# Mutating a minibinder against a bacterial SnoaL-like protein

A lone arginine stands on a beta strand, at a site otherwise rich in aromatic and aliphatic side chains. It belongs to our target, a bacterial SnoaL-like domain-containing protein, which we pair with a 69-residue helical minibinder. Every structure and binding effect here is a computed prediction, with nothing measured.

Target sequence: MTTSAGRSDWTDAFETKSSTAFGAAFAEDVVLEASVLRHPVTGREKVARVLETASGIYESLTFTNQVSDGDRTYLEWDAVALDGIEMQGVTVLTRNGDGLVVGAAIHHRPLDAALAFSAEMARRTSGVVDAEFFASA

Starting binder: SNEIAALQFMMMIMMEVFEGMMDRIKKEGPDDPEEKEKLIKEMNSMMSMMQKMLQEAEEKEKKEKEAAQ

The predicted pose of the binder on its target:
């Protein structure tokens, strides 16, 4: 594994390792579905970039419950984003027989918060995912 | 804080990534027990690093709130 030349900041090294871990753990054709997406997003690179972008929008996030059943894990959480908008989410992750994440579904509520989050995603993912995948502002 | 929220969201997904990779190492990893254990230790180290970053961000926020009182 090649490390970045000239970098000594452990924070930068951690970010490189986490990006590699996302790519390594997703199935090649992983599918992301979400309340904030008009269409599924497929492919480990594209899904990872969308999720990383979404992670930067939350101002606070608190896990409230977790349940696992076989290859499927359900995570409930509360969040605040977009200058104080309260929202709730459920993340469903599905692993295949090789232990790779083959599916992710991220549900947001309430509706107005999901639409606002989706519009912000459109702004931040310009050039990565077509804007038609998101709500208009 | 935005930094804490981003780490929490990422850790949610990374927990599943970690479990998936551990399952793969157990099923398809190297036959040599020492090499397998080394890979497992590396995965645990990465998760520990993420948890430490979250703890440091939480402690920084707590100290800032205490200084403002």
């Amino acid at each position: 594994m090649t490390t970045s030349a000239g970098r000594s900041d452990w924070t930068d090294a951690f970010e490189t390792k986490s990006s590699t871990a996302f790519g390594a753990a997703f199935a090649e054709d992983v599918v992301l579905e979400a309340s904030v997406l008009r269409h599924p997003v497929t492919g480990r690179e594209k899904v990872a970039r969308v999720l990383e972008t979404a992670s930067g929008i939350y101002e606070s996030l608190t896990f409230t419950n977790q349940v696992s059943d076989g290859d499927r894990t359900y995570l409930e959480w509360d969040a605040v984003a977009l200058d104080g908008i309260e929202m709730q989410g459920v993340t469903v992750l599905t692993r295949n027989g090789d232990g790779l994440v083959v599916g992710a579904a991220i549900h947001h509520r309430p509706l107005d918060a999901a639409l606002a989050f989706s519009a912000e995603m459109a702004r931040r993912t310009s050039g990565v995912v077509d804007a038609e995948f998101f709500a208009s502002a | 804080s935005n930094e804490i929220a981003a780490l929490q969201f990422m850790m949610m997904i990374m927990m599943e990534v970690f479990e998936g990779m551990m399952d793969r190492i157990k099923k398809e990893g190297p036959d040599d027990p020492e090499e397998k254990e080394k890979l497992i230790k590396e995965m645990n180290s990465m998760m520990s690093m993420m948890q430490k970053m979250l703890q440091e961000a939480e402690e920084k926020e707590k100290k800032e709130k205490e200084a403002a009182q």

The starting binder has no reliable docked pose. Mutations are always in the binder, and each design is made from, and compared with, the best design so far.

## Design 1: Ile13Leu/Glu16Asp

With Ile13Leu/Glu16Asp, predicted affinity is lower. These first-helix mutations move a branch point and shorten an acid. Neither version docks convincingly, so contacts cannot explain the loss.

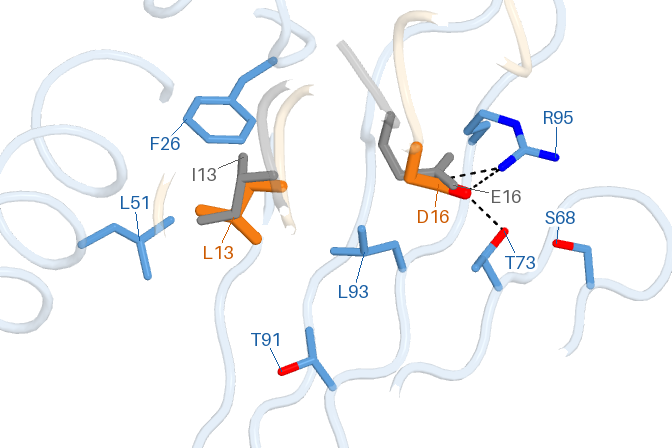
Ile13Leu/Glu16Asp near the target's Phe26, Leu51, Thr73 and Arg95, with old side chains in gray, new ones in orange and target residues in blue. In every panel, a dashed line is a polar contact in that particular model; the text goes by what most predictions agree on, which may be fewer bonds.

## Design 2: Glu16Thr

Glu16Thr leaves predicted affinity about the same. Trading the acid for a small, neutral side chain leaves the pose unresolved, and the starting sequence stays.

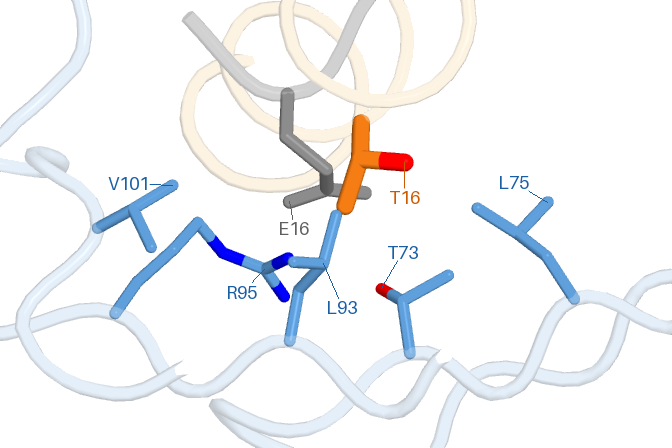
Glu16Thr with the target's Thr73, Leu93, Arg95 and Val101.

## Design 3: Phe9Trp

Phe9Trp weakens the modelled interaction. Tryptophan puts a larger ring on the first helix, but without a trustworthy pose for either version, the cause is unclear.

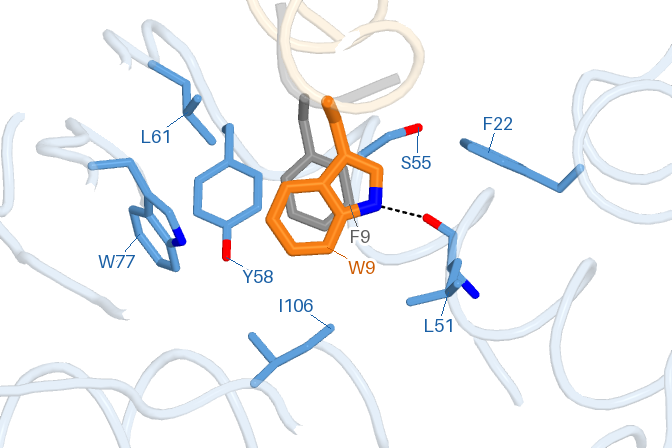
Phe9Trp with the target's Leu51, Tyr58, Leu61 and Trp77.

## Design 4: Ile13Phe

Ile13Phe brings a predicted gain. The binder now has a well-defined pose, with its Phe13 against the target's Phe22, Phe26, Leu51, Thr91 and Leu93. The broad ring probably fills this largely hydrophobic pocket better than isoleucine can. This becomes the best design so far.

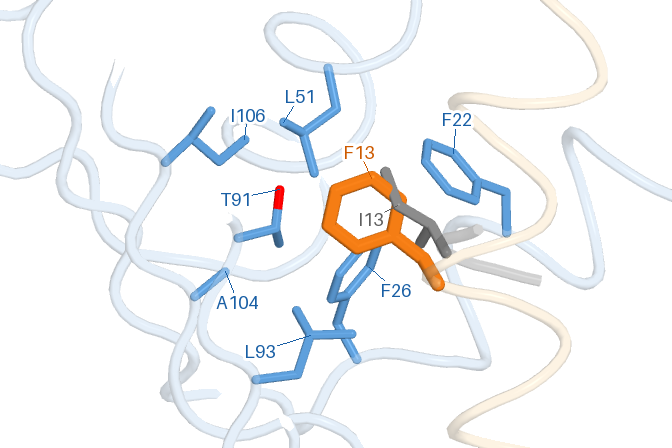
Ile13Phe among the target's Phe22, Phe26, Leu51, Thr91 and Leu93.

## Design 5: Gln8Tyr/Gly20Asp

Gln8Tyr/Gly20Asp is predicted to destabilize the complex, and the pose becomes uncertain. The binder's Gln8 had hydrogen-bonded to the backbone of target Leu61 and rested against Phe63, while its Gly20 just grazed target Arg95 and Gly99. Tyrosine may not reproduce that bond, or aspartate may crowd the space glycine left open.

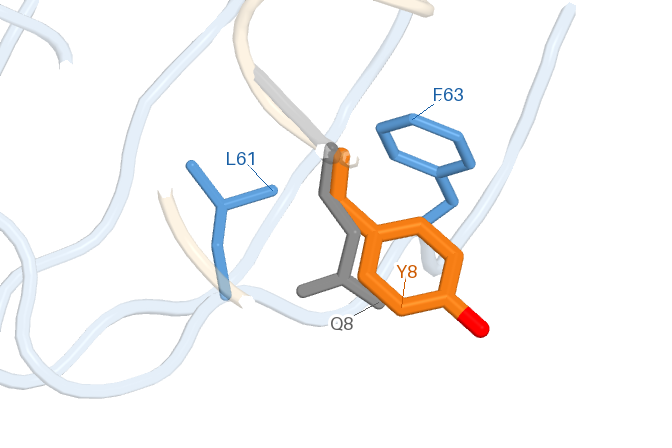
Gln8Tyr beside the target's Leu61 and Phe63.

## Design 6: Asp23Asn

Predicted affinity hardly moves with Asp23Asn. The neutral amide gives up aspartate's salt bridge to target Arg95, and binder Gln8 loses its backbone hydrogen bond, while binder Glu16 gains contact with target Thr73. The bridge appears dispensable, though Asp23 stays.

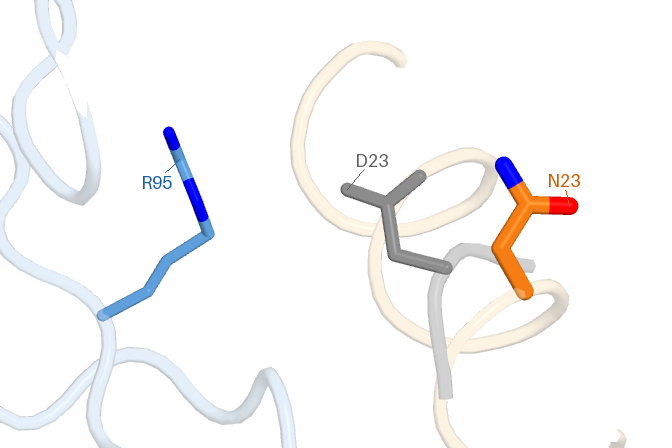
Asp23Asn near the target's Arg95.

## Design 7: Met12Leu/Lys60His

Met12Leu/Lys60His produces a large predicted loss. Binder Met12 had nestled against the target's Phe63, Leu75, Trp77 and Thr91, whereas Lys60, on the second helix, had no consistent partner. No dependable pose remains. Branched leucine may fit where flexible methionine did only poorly, but the histidine could also contribute.

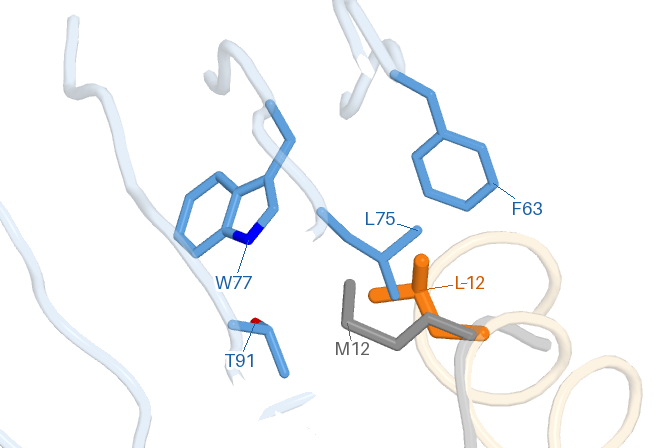
Met12Leu with the target's Phe63, Leu75, Trp77 and Thr91.

## Design 8: Glu3Asp/Asp23Leu

Glu3Asp/Asp23Leu leaves the modelled interaction essentially unchanged. Binder position 3 has no lasting contact with either acid, and leucine at 23 abandons the bridge to target Arg95. The pose shifts, losing a backbone hydrogen bond between binder Ser1 and target Glu59. Again the bridge seems optional, and neither mutation is kept.

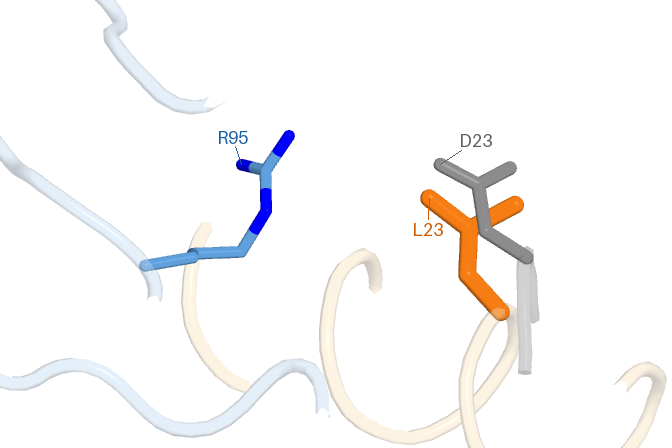
Asp23Leu near the target's Arg95.

## Design 9: Ala6Pro/Met53Ser

Predicted affinity drops with Ala6Pro/Met53Ser, and the docking is no longer reliable. Binder Ala6 had touched target Ser55, and binder Met53 had reached from the second helix to target Phe14. Proline can distort a helix, while serine removes hydrophobic surface, so either could be responsible.

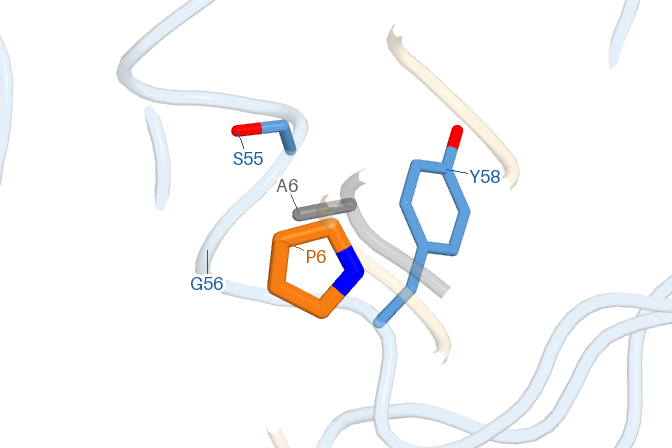
Ala6Pro beside the target's Ser55, Gly56 and Tyr58.

## Design 10: Leu7Val/Val17Leu

Leu7Val/Val17Leu is roughly neutral for predicted affinity. Binder Val7 meets the target's Trp10 and Phe14, where leucine had no steady partner, and Leu17 extends its contact from target Ala25 to Ala24. Meanwhile, binder Met10 loses target Ser55 and Met14 loses target Phe22. The changes may cancel, and the pair is not carried forward.

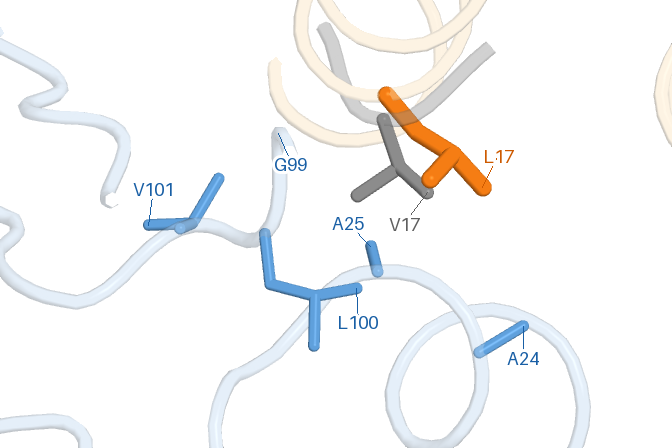
Val17Leu with the target's Ala24 and Ala25.

## Design 11: Ala5Phe/Met14Phe

With Ala5Phe/Met14Phe, the modelled interaction gets much weaker. Binder Ala5 had lain against the target's Tyr58, Glu59 and Ser60, and Met14 against its Ala21 and Phe22. The pose dissolves into uncertainty, perhaps because one or both places lack room for a rigid ring.

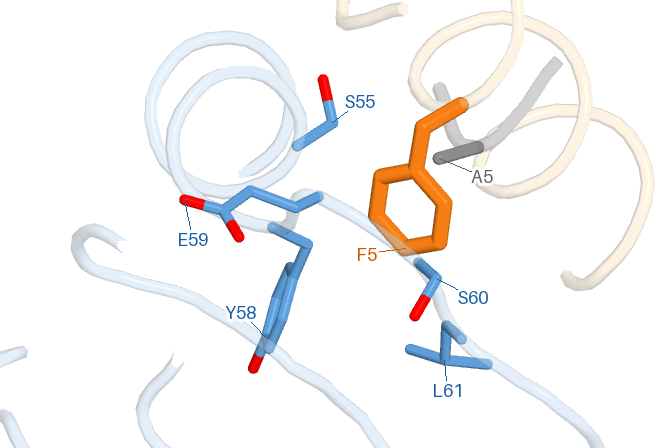
Ala5Phe beside the target's Tyr58, Glu59 and Ser60.

## Design 12: Met12Leu/Glu56Met

Met12Leu/Glu56Met lowers predicted affinity and leaves no clear pose. Binder Glu56 had no regular contact, unlike Met12 in its patch around target Leu75 and Trp77. A second loss involving Met12Leu strengthens the case for methionine, although the mutation has not been tested alone.

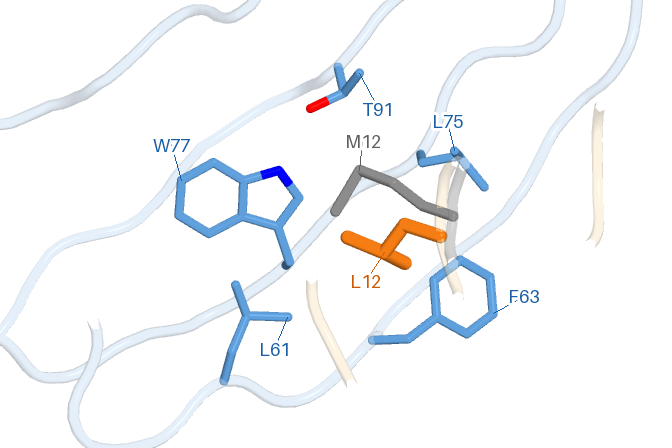
Met12Leu with the target's Leu61, Phe63, Leu75 and Trp77.

## Design 13: Glu28Leu/Met49Glu

Glu28Leu/Met49Glu is predicted to stabilize the complex. Binder position 28 stays out of contact, but Glu49 on the second helix now leans against target Lys17, which methionine did not. Opposite charges may help, though no salt bridge appears. The binder's Glu3 also reaches target Trp10, and its Ala6 and Met10 reach Phe14. The credit cannot be divided, and both mutations join the best design so far.

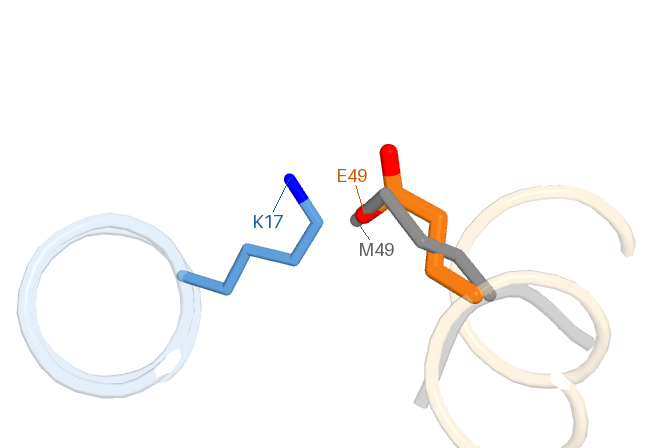
Met49Glu near the target's Lys17, with the old binder laid onto the new pose.

## Design 14: Phe13Leu

Phe13Leu sends predicted affinity sharply lower. The ring had sat among the target's Phe22, Phe26, Leu51 and Leu93, and without it the pose is unresolved. Since isoleucine also fares worse than phenylalanine, this pocket seems to need aromatic size and shape as well as hydrophobicity.

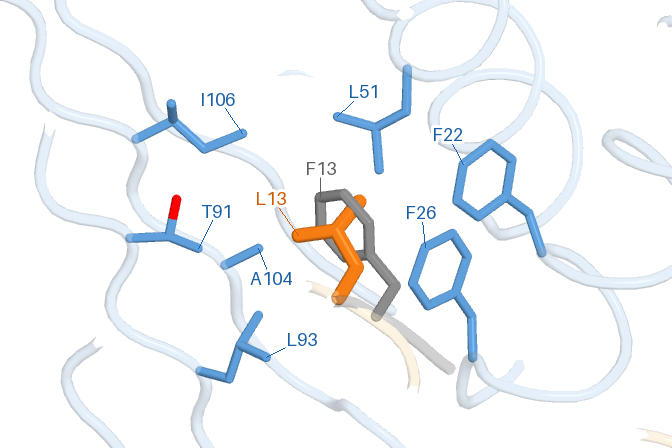
Phe13Leu among the target's Phe22, Phe26, Leu51 and Leu93.

## Design 15: Ala5Val/Val17Ala

Ala5Val/Val17Ala yields a large predicted gain. Both positions keep their target partners: Tyr58, Glu59 and Ser60 for binder Val5, and Ala25 for binder Ala17. Elsewhere, binder Phe9 reaches target Trp77, Leu7 reaches Phe22 and Glu3 reaches Phe14, although binder Asn2 loses its hydrogen bonds to the target backbone. Adding bulk at one spot and trimming it at another may seat the helix better. The pair is carried forward.

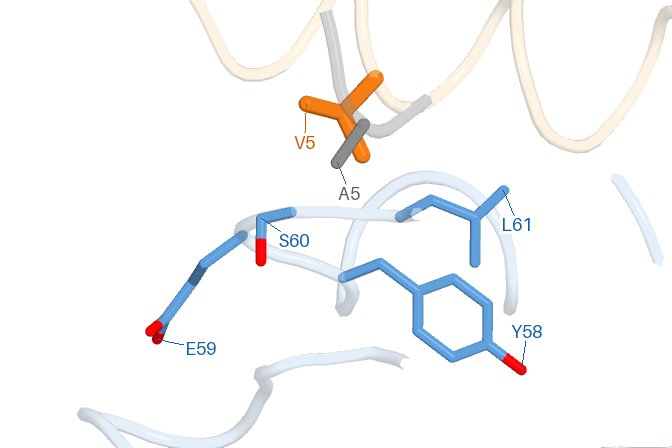
Ala5Val beside the target's Tyr58, Glu59 and Ser60.

## Design 16: Asp23Glu/Ile40Met

The modelled interaction weakens with Asp23Glu/Ile40Met. The longer acid keeps the bridge to target Arg95, and binder position 40 stays clear of the target. However, binder Leu7 and Met11 lose target Phe22, and Met50 loses Ala21. Poorer packing may be the cost, with no clear link to either mutation.

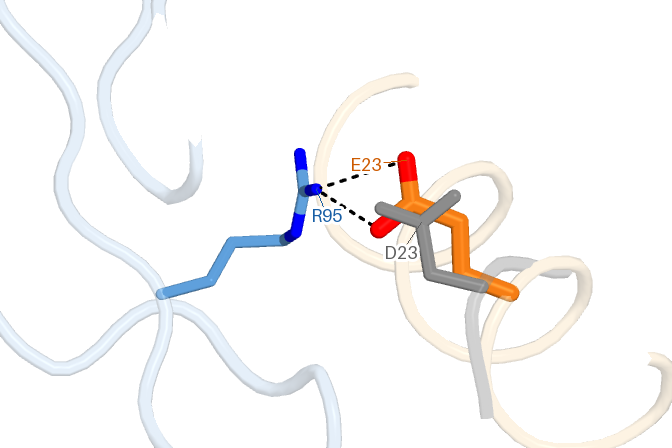
Asp23Glu near the target's Arg95.

## Design 17: Arg24Lys/Pro30Tyr

Arg24Lys/Pro30Tyr is predicted to destabilize the complex substantially. Binder Arg24 had hydrogen-bonded to the backbone of target Asp98, and lysine forms a salt bridge with that residue instead. Position 30, in the binder's loop, has no steady contact either way, but losing proline's rigidity might alter how the helices sit. Binder Met11, Met14 and Met50 each lose packing against the target.

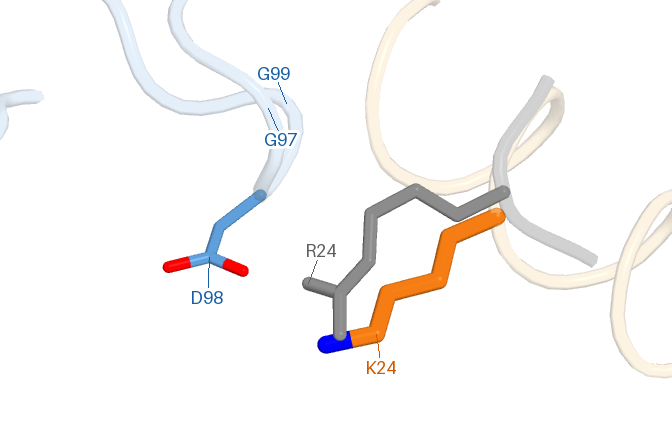
Arg24Lys with the target's Gly97, Asp98 and Gly99.

## Design 18: Arg24Lys/Asn44Gln

Arg24Lys/Asn44Gln makes little difference to predicted affinity, and is not kept. Lysine again bridges to target Asp98, while binder position 44 stays off the interface. Either positive side chain seems acceptable, which points to Pro30Tyr as the likelier cause of the previous loss.

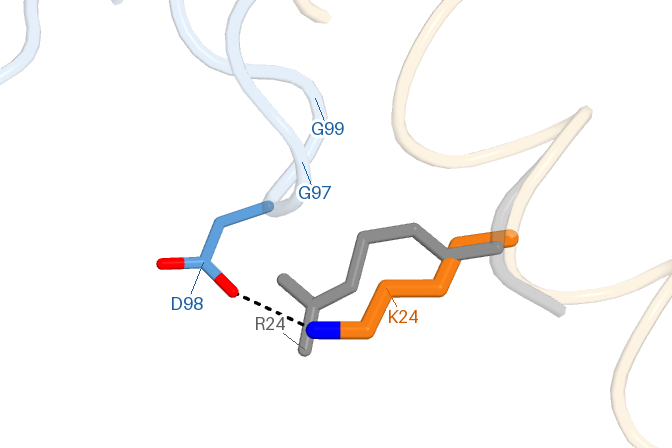
Arg24Lys beside the target's Asp98 and its neighbors Gly97 and Gly99.

## Design 19: Glu16Gln/Pro30Tyr

Predicted affinity is far lower with Glu16Gln/Pro30Tyr. Glutamine keeps binder Glu16's hydrogen bond to target Thr73 but loses its salt bridge to Arg95 and its contact with Val101. Binder Leu7 and Phe9 also lose aromatic partners. The missing charge may matter, but Pro30Tyr, again out of contact, could account for much of the loss.

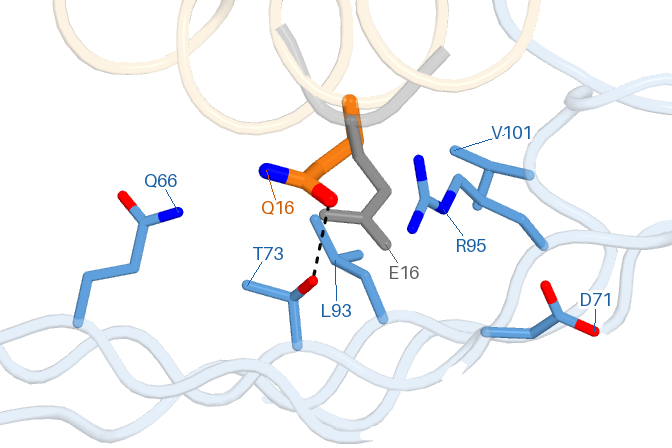
Glu16Gln with the target's Thr73, Leu93, Arg95 and Val101.

## What this target wants

The best design overall is design 15, carrying Ala5Val/Ile13Phe/Val17Ala/Glu28Leu/Met49Glu. Its predicted affinity is far higher than the start's, and its modelled interface is well defined.

Final binder: SNEIVALQFMMMFMMEAFEGMMDRIKKLGPDDPEEKEKLIKEMNSMMSEMQKMLQEAEEKEKKEKEAAQ

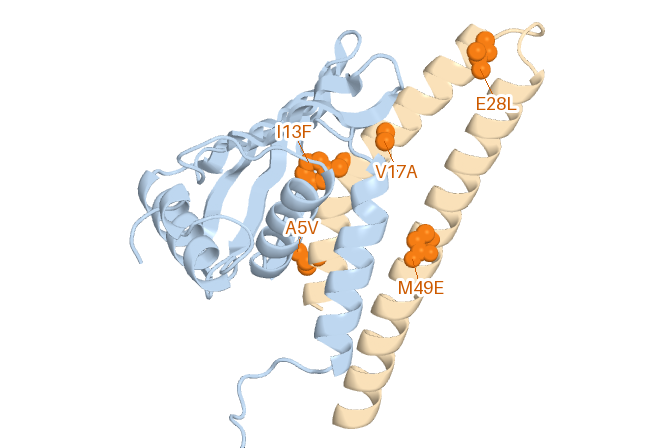
The final complex, with the target in pale blue, the binder in pale orange and side chains that differ from the start as orange spheres.

The predictions favor a hydrophobic face on the binder's first helix. The clearest need is phenylalanine at 13, in the pocket of target Phe26, Leu51, Leu93 and Ile106. Binder Phe9 and Met10 extend that face over target Leu51 and Ser55, and Met12 covers target Phe63 and Leu75. Modest side chains suit its flanks, with valine at 5 and alanine at 17 favored as a pair. From the second helix, Met50 and Met53 close over target Phe22.

At the polar edge, the models suggest keeping binder Glu16 near target Thr73 and Arg95, although Glu16Thr was neutral before the binder had a clear pose. Arginine or lysine at 24 suits target Asp98, while the salt bridge from position 23 looks optional.

The predictions argue against leucine or isoleucine at 13. More tentatively, because these came in pairs, they discourage leucine at 12, added rings at 5 and 14, proline at 6, and tyrosine in place of the loop's Pro30.